Student: The target is a STAS/SEC14 domain-containing protein from Cytophagales: MILYQKPYLTIEHDESLSCLIQRWKGFATSDQFREGIKQSVLYFEEKKINKLISDTKDFAVVKKDDTDWVASHATPIMVKNGLKYMAFILPTNVFTQVSVNNFKSKADDILQIQYFDDYSKAIHWLSSL

The starting minibinder is: SKEEIEEMLEELDKEMDEVEKMYDKAMEAEDVDEDELVELQQMMIALFIMYFVLKIALIAESQ

The predicted pose of the binder on its target:
Amino acid sequence: MILYQKPYLTIEHDESLSCLIQRWKGFATSDQFREGIKQSVLYFEEKKINKLISDTKDFAVVKKDDTDWVASHATPIMVKNGLKYMAFILPTNVFTQVSVNNFKSKADDILQIQYFDDYSKAIHWLSSL
Amino acid sequence: SKEEIEEMLEELDKEMDEVEKMYDKAMEAEDVDEDELVELQQMMIALFIMYFVLKIALIAESQ
């Protein structure tokens, strides 16, 4: 079910998977990016959702200040409201880079984060939980 | 550890600032080099992921 649709962002809810799906595309200003994230926070507050897909495979850029705001402000609210599993879908070379760096953290107990370069693989992982 | 995470975040913060400046400069160029722009965009997404994950880890270590 499509909950939010802009040229740069589609947000879908998959009820059977209890998953929110963000499909980022092209370019968004900082205001547009943060508005899309705020909508995602509202859906976590309103719905029974514990999984998030963030698909940035075709997205141009995320600025440092927006990244910090998402991590420090928006994400804690989503975790408080049930977020446990998060999949990033990335361009293949970015996926390879982040996988090699082995960014594993003891925080995985509160939010498990995995990386993919293929949407179907992300769905397969989330379906196994 | 919390201290190691904070050190990694400081290093990423500097690198992200530098890449953002390079991206802004590349976008302002009279003749935009699209291969350079794509490379910078991918670097920014990679840095976003690393920074995001470390910030979440720092929050977890603070409890």

The structures and binding effects we discuss may be plausible, but all are computed, not measured.

The first trial is E20Y/F48Y/I56R. Binder E20 touches target K63 and K64, F48 meets target V62, T67 and F88, and I56 meets target T75. If these swaps were made, would binding suffer?

Tutor: Yes, predicted binding suffers, so the starting design remains our template, the best so far. Y20 hydrogen-bonds to target V62's backbone instead of K64's, Y48 loses F88, and R56 shifts to target A71 and A107. Polar groups at 48 and 56 may suit these greasy surroundings poorly.

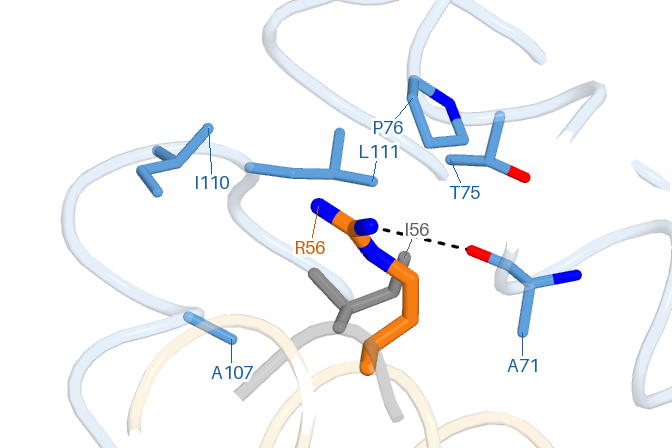
I56R near target A71, T75 and A107, with the old side chain gray, the new one orange and target residues blue. Dashes in these pictures mark polar contacts in a single prediction; the discussion ignores those that don't recur across predictions.

Student: Binder Q42 hydrogen-bonds to target N93 and touches V94, while F52 nestles among target V70, A71, T75, M86, F88 and I113. I'm worried Q42N/F52R might wreck binding. Should I be?

Tutor: Yes, binding is predicted to worsen. N42 keeps only V94, and R52 reaches just target T67, A71 and F88. Putting a charge in that hydrophobic pocket is probably costly.

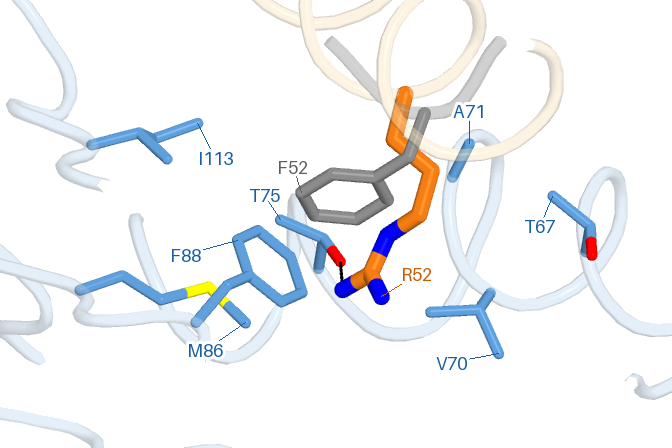
F52R among target V70, A71, M86 and F88.

Student: Binder D13 forms a salt bridge with target K64, and I56 rests against target T75. Does D13S/I56M reduce affinity?

Tutor: No, predicted affinity increases, and this becomes the template. S13 hydrogen-bonds to K64, while M56 adds target A71. Flexible methionine may fit well here, but neither swap can take the credit alone.

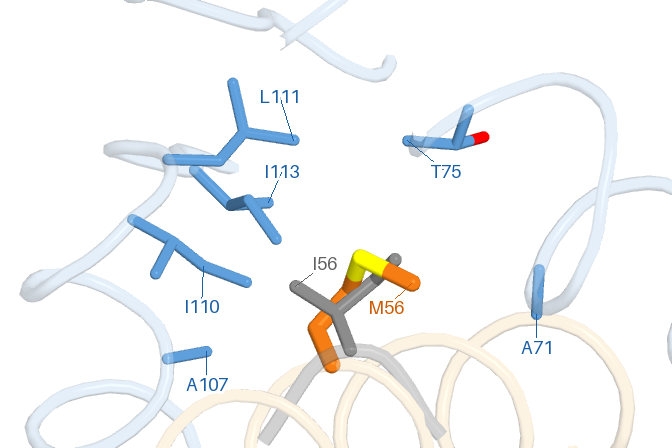
I56M beside target A71 and T75.

Student: Binder M50 has no stable contact, and M56 touches target A71 and T75. If M50Q/M56I were made, would binding suffer?

Tutor: No, it is predicted to hold steady, and the template stays. Q50 also lacks a partner, while I56 keeps both contacts and adds target A107 and I110. Either hydrophobic residue seems acceptable at 56.

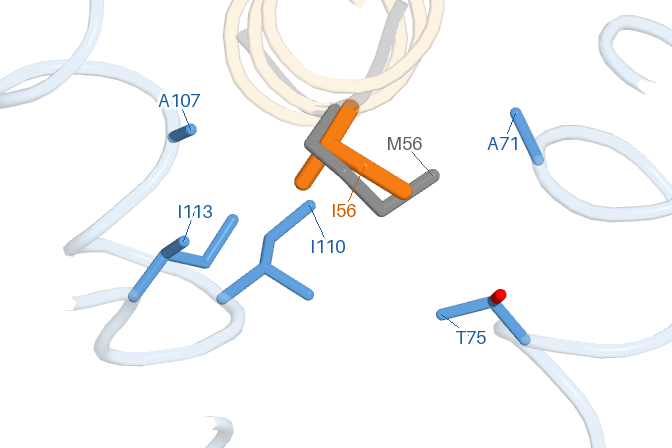
M56I near target A71, T75, A107 and I110.

Student: Binder D17 pairs with target K64, Y23 lies against target V61, and Q41 against target A60. Should I worry about D17T/Y23A/Q41I?

Tutor: Yes, modelled binding worsens. I41 keeps A60, but T17 only grazes K64 and A23 loses V61. Giving up both a salt bridge and an aromatic cover for this target loop may explain it.

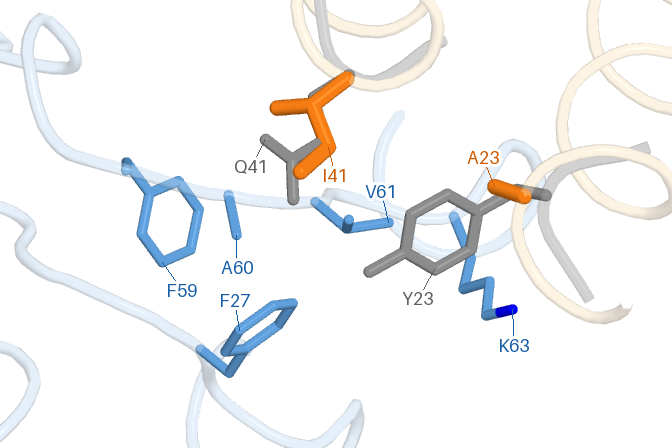
Q41I and Y23A near target A60 and V61.

Student: Binder Y23 touches target V61, and K55 touches target A71 and forms a salt bridge with D68. Does Y23F/K55L reduce affinity?

Tutor: Yes, computed affinity decreases. F23 keeps V61 and adds target F27, while L55 keeps only A71. The lost salt bridge is a suspect, though binder I5 and M8 also leave target F103.

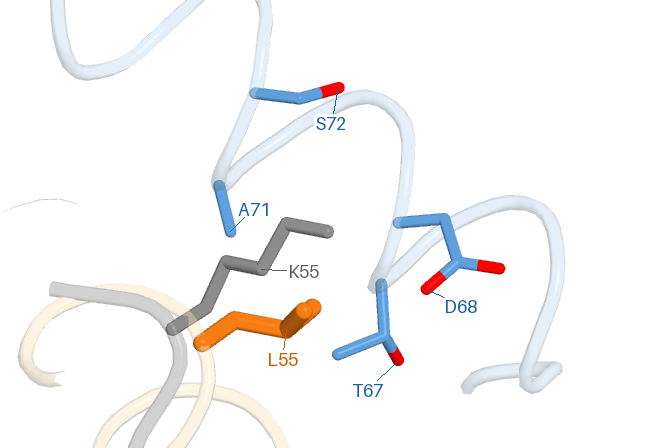
K55L beside target D68 and A71.

Student: Binder V53 meets target K104 and Y115, and E61 pairs with target K106. Would binding suffer with V53I/E61A?

Tutor: No, the prediction is about level, so the template stands. I53 adds target V100, F103 and I113, while A61 loses its partner. Extra packing may offset the missing salt bridge, or neither may matter much.

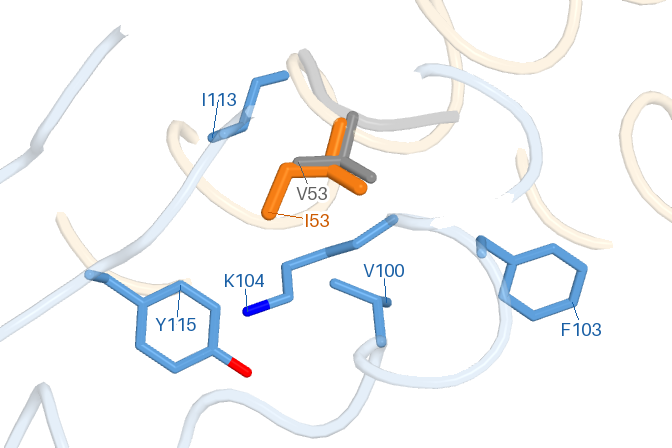
V53I among target V100, F103, K104, I113 and Y115.

Student: Binder I45 only brushes target T56, F59, A60, L90 and V94, and V53 meets target K104 and Y115. I'm worried I45L/V53T might wreck binding. Should I be?

Tutor: No, the predictions say it should enhance it, and both swaps enter the template. L45 settles against target T56, L90, P91 and V94. T53 touches target F103 and hydrogen-bonds to Y115. Leucine branches farther from the backbone, which may fit this hollow better, while threonine adds a hydroxyl without adding bulk.

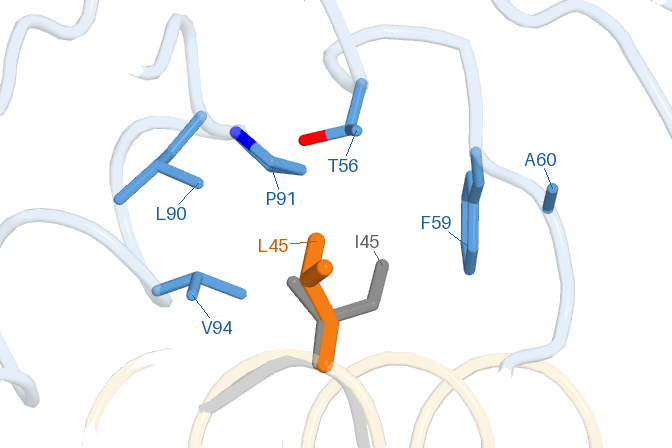
I45L among target T56, L90, P91 and V94.

Student: Binder E20 touches target K63 and hydrogen-bonds to K64's backbone, Y23 meets target V61, and binder A60 meets target I110. Does E20Y/Y23A/A60G reduce affinity?

Tutor: Yes, affinity is expected to decrease. Y20 hydrogen-bonds to the backbone of target V62 and K64, but A23 loses V61 and G60 scarcely reaches I110. Trimmed side chains and one less acid near the target's lysines may outweigh the added bond.

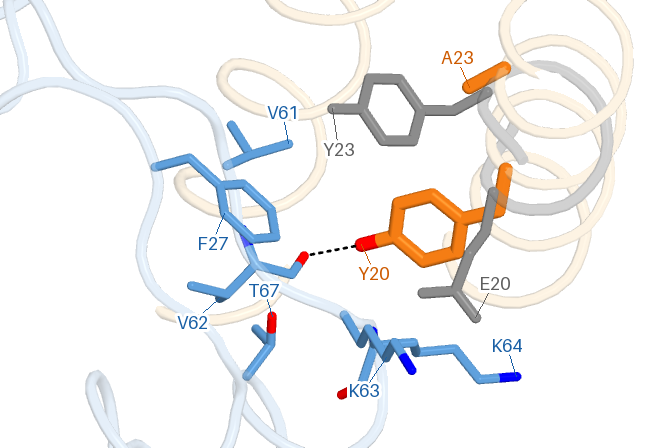
E20Y and Y23A near target V61, V62, K63 and K64.

Student: Binder D24 forms a salt bridge with target K63, and L45 sits among target T56, L90, P91 and V94. If D24K/L45F were made, would binding suffer?

Tutor: Yes, predicted binding suffers badly. K24 loses its partner, and F45 trades L90 and P91 for target F59 and V62, while binder F48 leaves target F88. Charge repulsion and an oversized ring could both contribute.

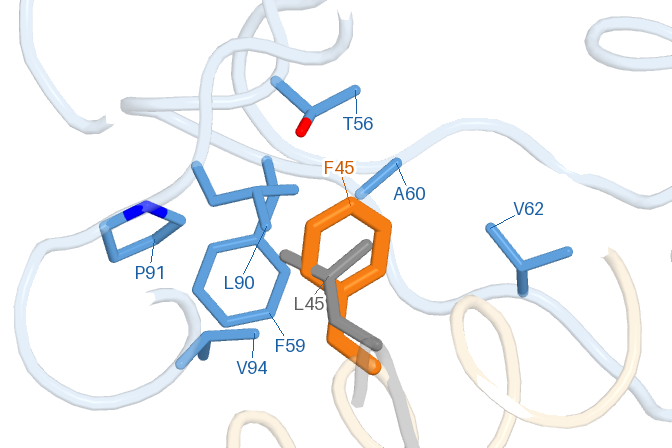
L45F among target T56, F59, V62 and V94.

Student: Binder Y23 touches target V61, while T53 touches target F103 and hydrogen-bonds to Y115. Should Y23D/T53V worry me?

Tutor: Yes, binding is predicted to worsen sharply. D23 has no lasting contact, and V53 only skims target I113 and Y115. Earlier templates had V53, so I suspect the lost ring at 23 adds to the cost of losing the hydrogen bond.

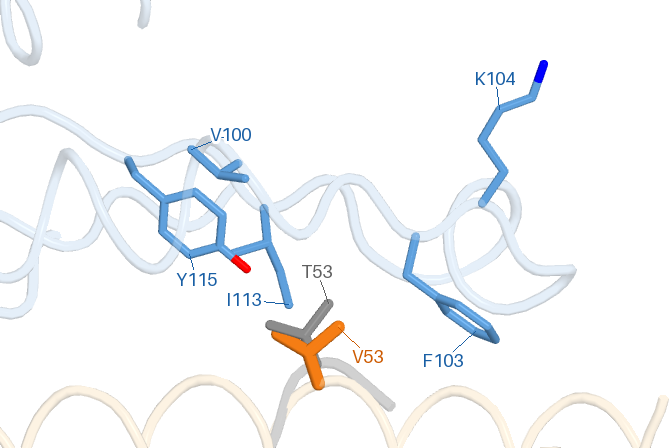
T53V near target F103, I113 and Y115.

Student: Binder F48 meets target V62, T67 and F88, and Q63 grazes target I110. Does F48I/Q63F reduce affinity?

Tutor: Yes, modelled affinity falls. F63 finds no partner, and I48 loses F88, as Y48 does. Phenylalanine may have both the reach and the nonpolar tip this spot needs.

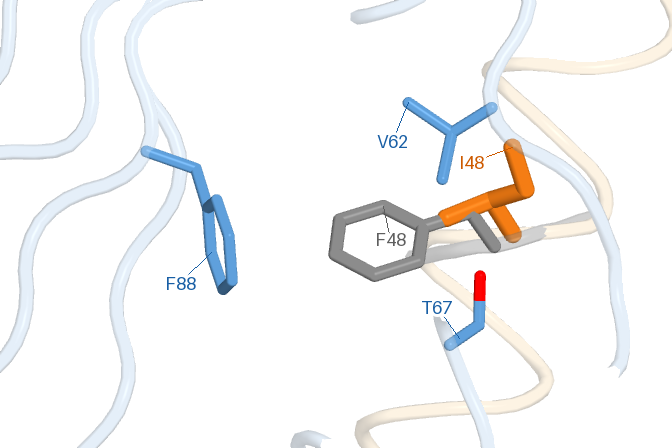
F48I beside target V62, T67 and F88.

Student: Binder E20 contacts target K63 and K64's backbone, L54 touches target F103, and binder A60 touches target I110. Would binding suffer with E20K/L54M/A60G?

Tutor: Yes, the predicted loss is large. M54 keeps F103, but G60 nearly leaves I110, K20 detaches, and binder D24 loses its salt bridge to K63. The target's lysines probably repel K20, and glycine may loosen the binder's helix.

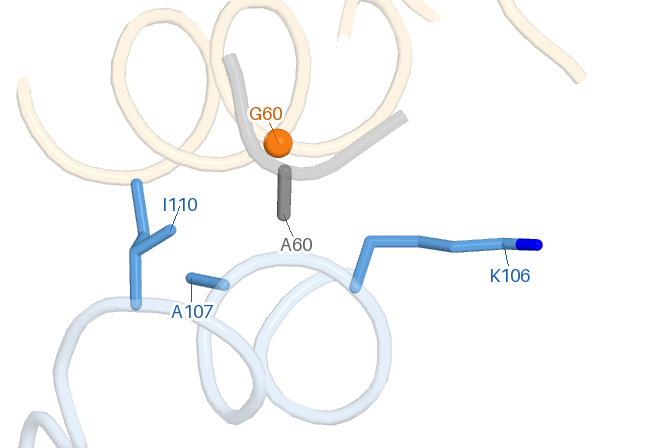
A60G near target K106, A107 and I110.

Student: Binder M16 touches target K64 and T67, V38 has no regular contact, and Q42 hydrogen-bonds to target N93 and touches V94. Could M16H/V38R/Q42N wreck binding?

Tutor: No, it is predicted to enhance it, giving a new template. H16 lies along target K63 and K64 and hydrogen-bonds to the backbone of V62 and K64. R38 brushes target F59, and N42 keeps only V94. Histidine's grip on the loop is a plausible cause, though not isolated. The gain comes despite binder K55 losing its salt bridge to target D68, so that pair seems dispensable.

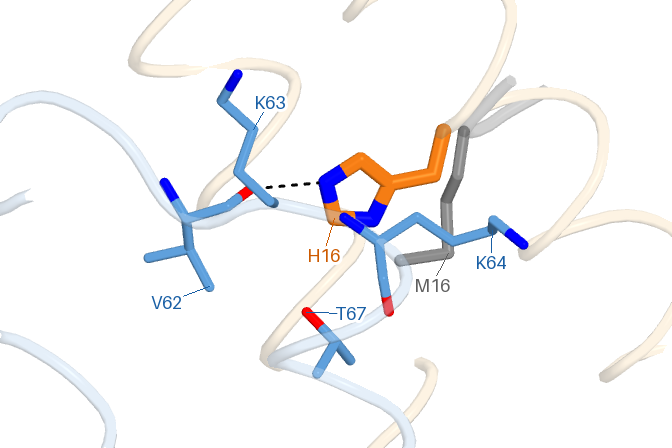
M16H beside target V62, K63 and K64.

Student: Binder M8 touches target F103, and F52 fills the pocket of target V70, A71, T75, M86, F88, L111 and I113. Does M8H/F52Y reduce affinity?

Tutor: Yes, computed affinity drops steeply. H8 still meets F103, and Y52 keeps all but L111, even hydrogen-bonding to T75. The contacts hardly explain so large a fall. Burying a hydroxyl may cost more than its bond repays.

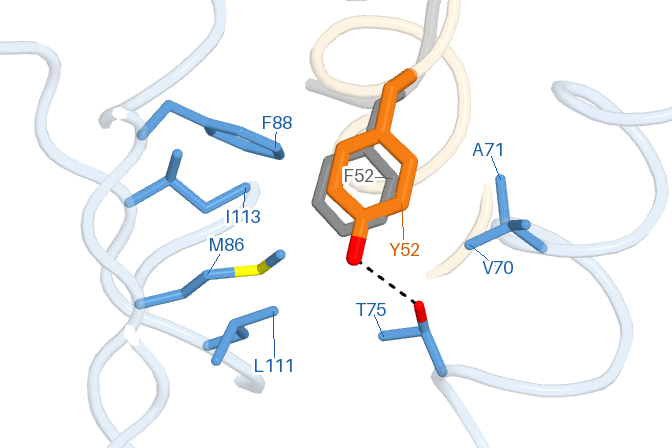
F52Y among target T75, M86, F88 and L111.

Student: Binder H16 hydrogen-bonds to the backbone of target V62 and K64, and E20 to that of K64. If H16I/E20Y were made, would binding suffer?

Tutor: Yes, it is predicted to suffer. I16 merely touches K64 and Y20 touches target K63, with their backbone bonds gone. This loop seems to prefer polar partners to bulk alone.

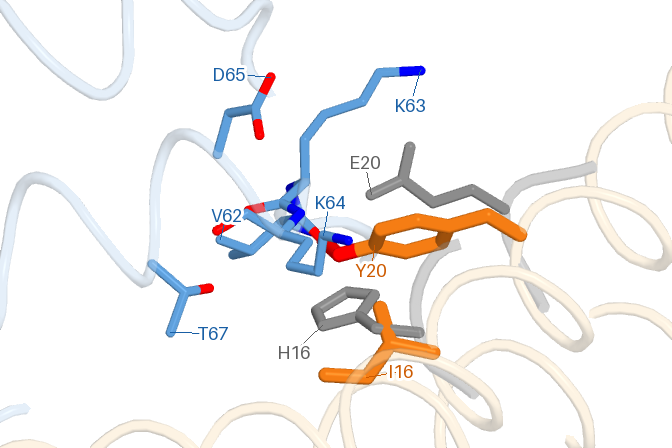
H16I and E20Y near target V62, K63 and K64.

Student: Binder Q41 touches target A60, and L45 meets target T56, L90, P91 and V94. Should I worry about Q41R/L45I?

Tutor: Yes, predicted binding is far weaker. R41 keeps A60, but I45 retains only P91. That supports leucine's shape being the better fit, although arginine may share the blame.

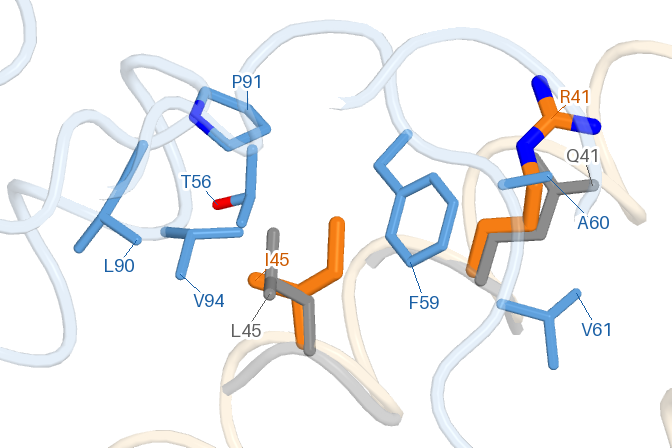
Q41R and L45I near target A60, L90, P91 and V94.

Student: Binder D17 now simply touches target K64, and M50 touches target N101. Does D17E/M50S reduce affinity?

Tutor: No, predicted affinity seems steady, and the template is unchanged. E17 preserves the charge and the contact, while S50 only grazes target V98 and N101. Position 50 probably contributes little.

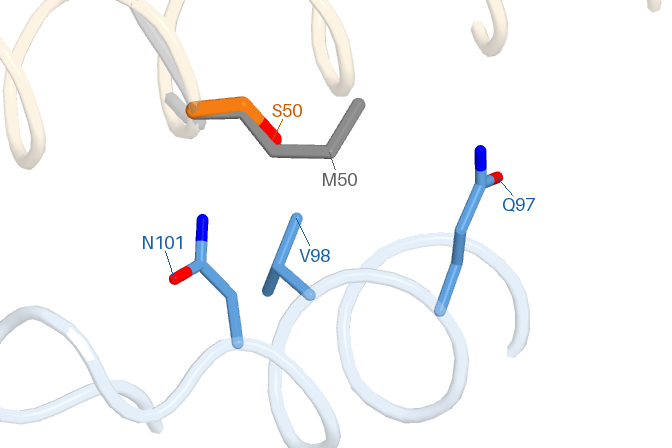
M50S near target V98 and N101.

Student: Which design comes out best overall?

Tutor: The template carrying D13S/M16H/V38R/Q42N/I45L/V53T/I56M. It has a confidently modelled interface and is predicted to bind far better than the start: SKEEIEEMLEELSKEHDEVEKMYDKAMEAEDVDEDELRELQNMMLALFIMYFTLKMALIAESQ

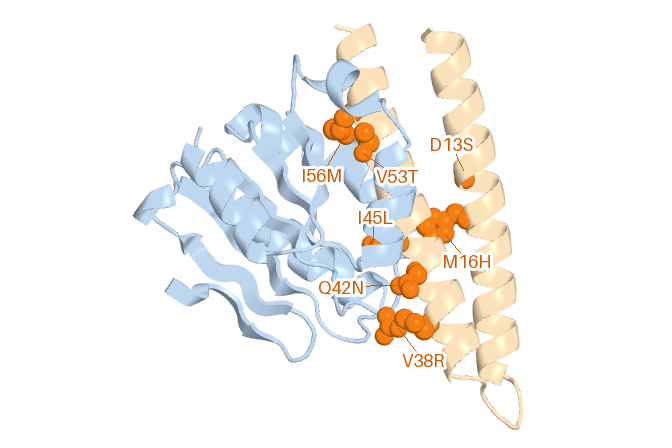
The whole final complex, with the target pale blue, the binder pale orange and side chains that differ from the start as orange spheres.

Student: So what does this target want from a binder?

Tutor: The predictions favor a hydrophobic core on the binder's second helix: leucine at 45 against target L90, P91 and V94, phenylalanine at 48 reaching target F88, and phenylalanine at 52 in the pocket by target M86 and I113. Binder I49 and Y51, never varied, also line the interface. Threonine at 53 offers target Y115 a hydrogen bond, methionine or isoleucine suits 56, and alanine at 60 meets target I110.

On the first helix, they favor H16 and E20 hydrogen-bonding to the backbone of the target's V62 to K64 loop, acids at 17 and 24, and Y23 covering target V61.

They disfavor lysine at 20 or 24, polar or charged groups at 48 and 52, isoleucine at 45 or 48, phenylalanine at 45, small residues at 23 and glycine at 60. Every trial combines swaps, so each of these preferences is an inference.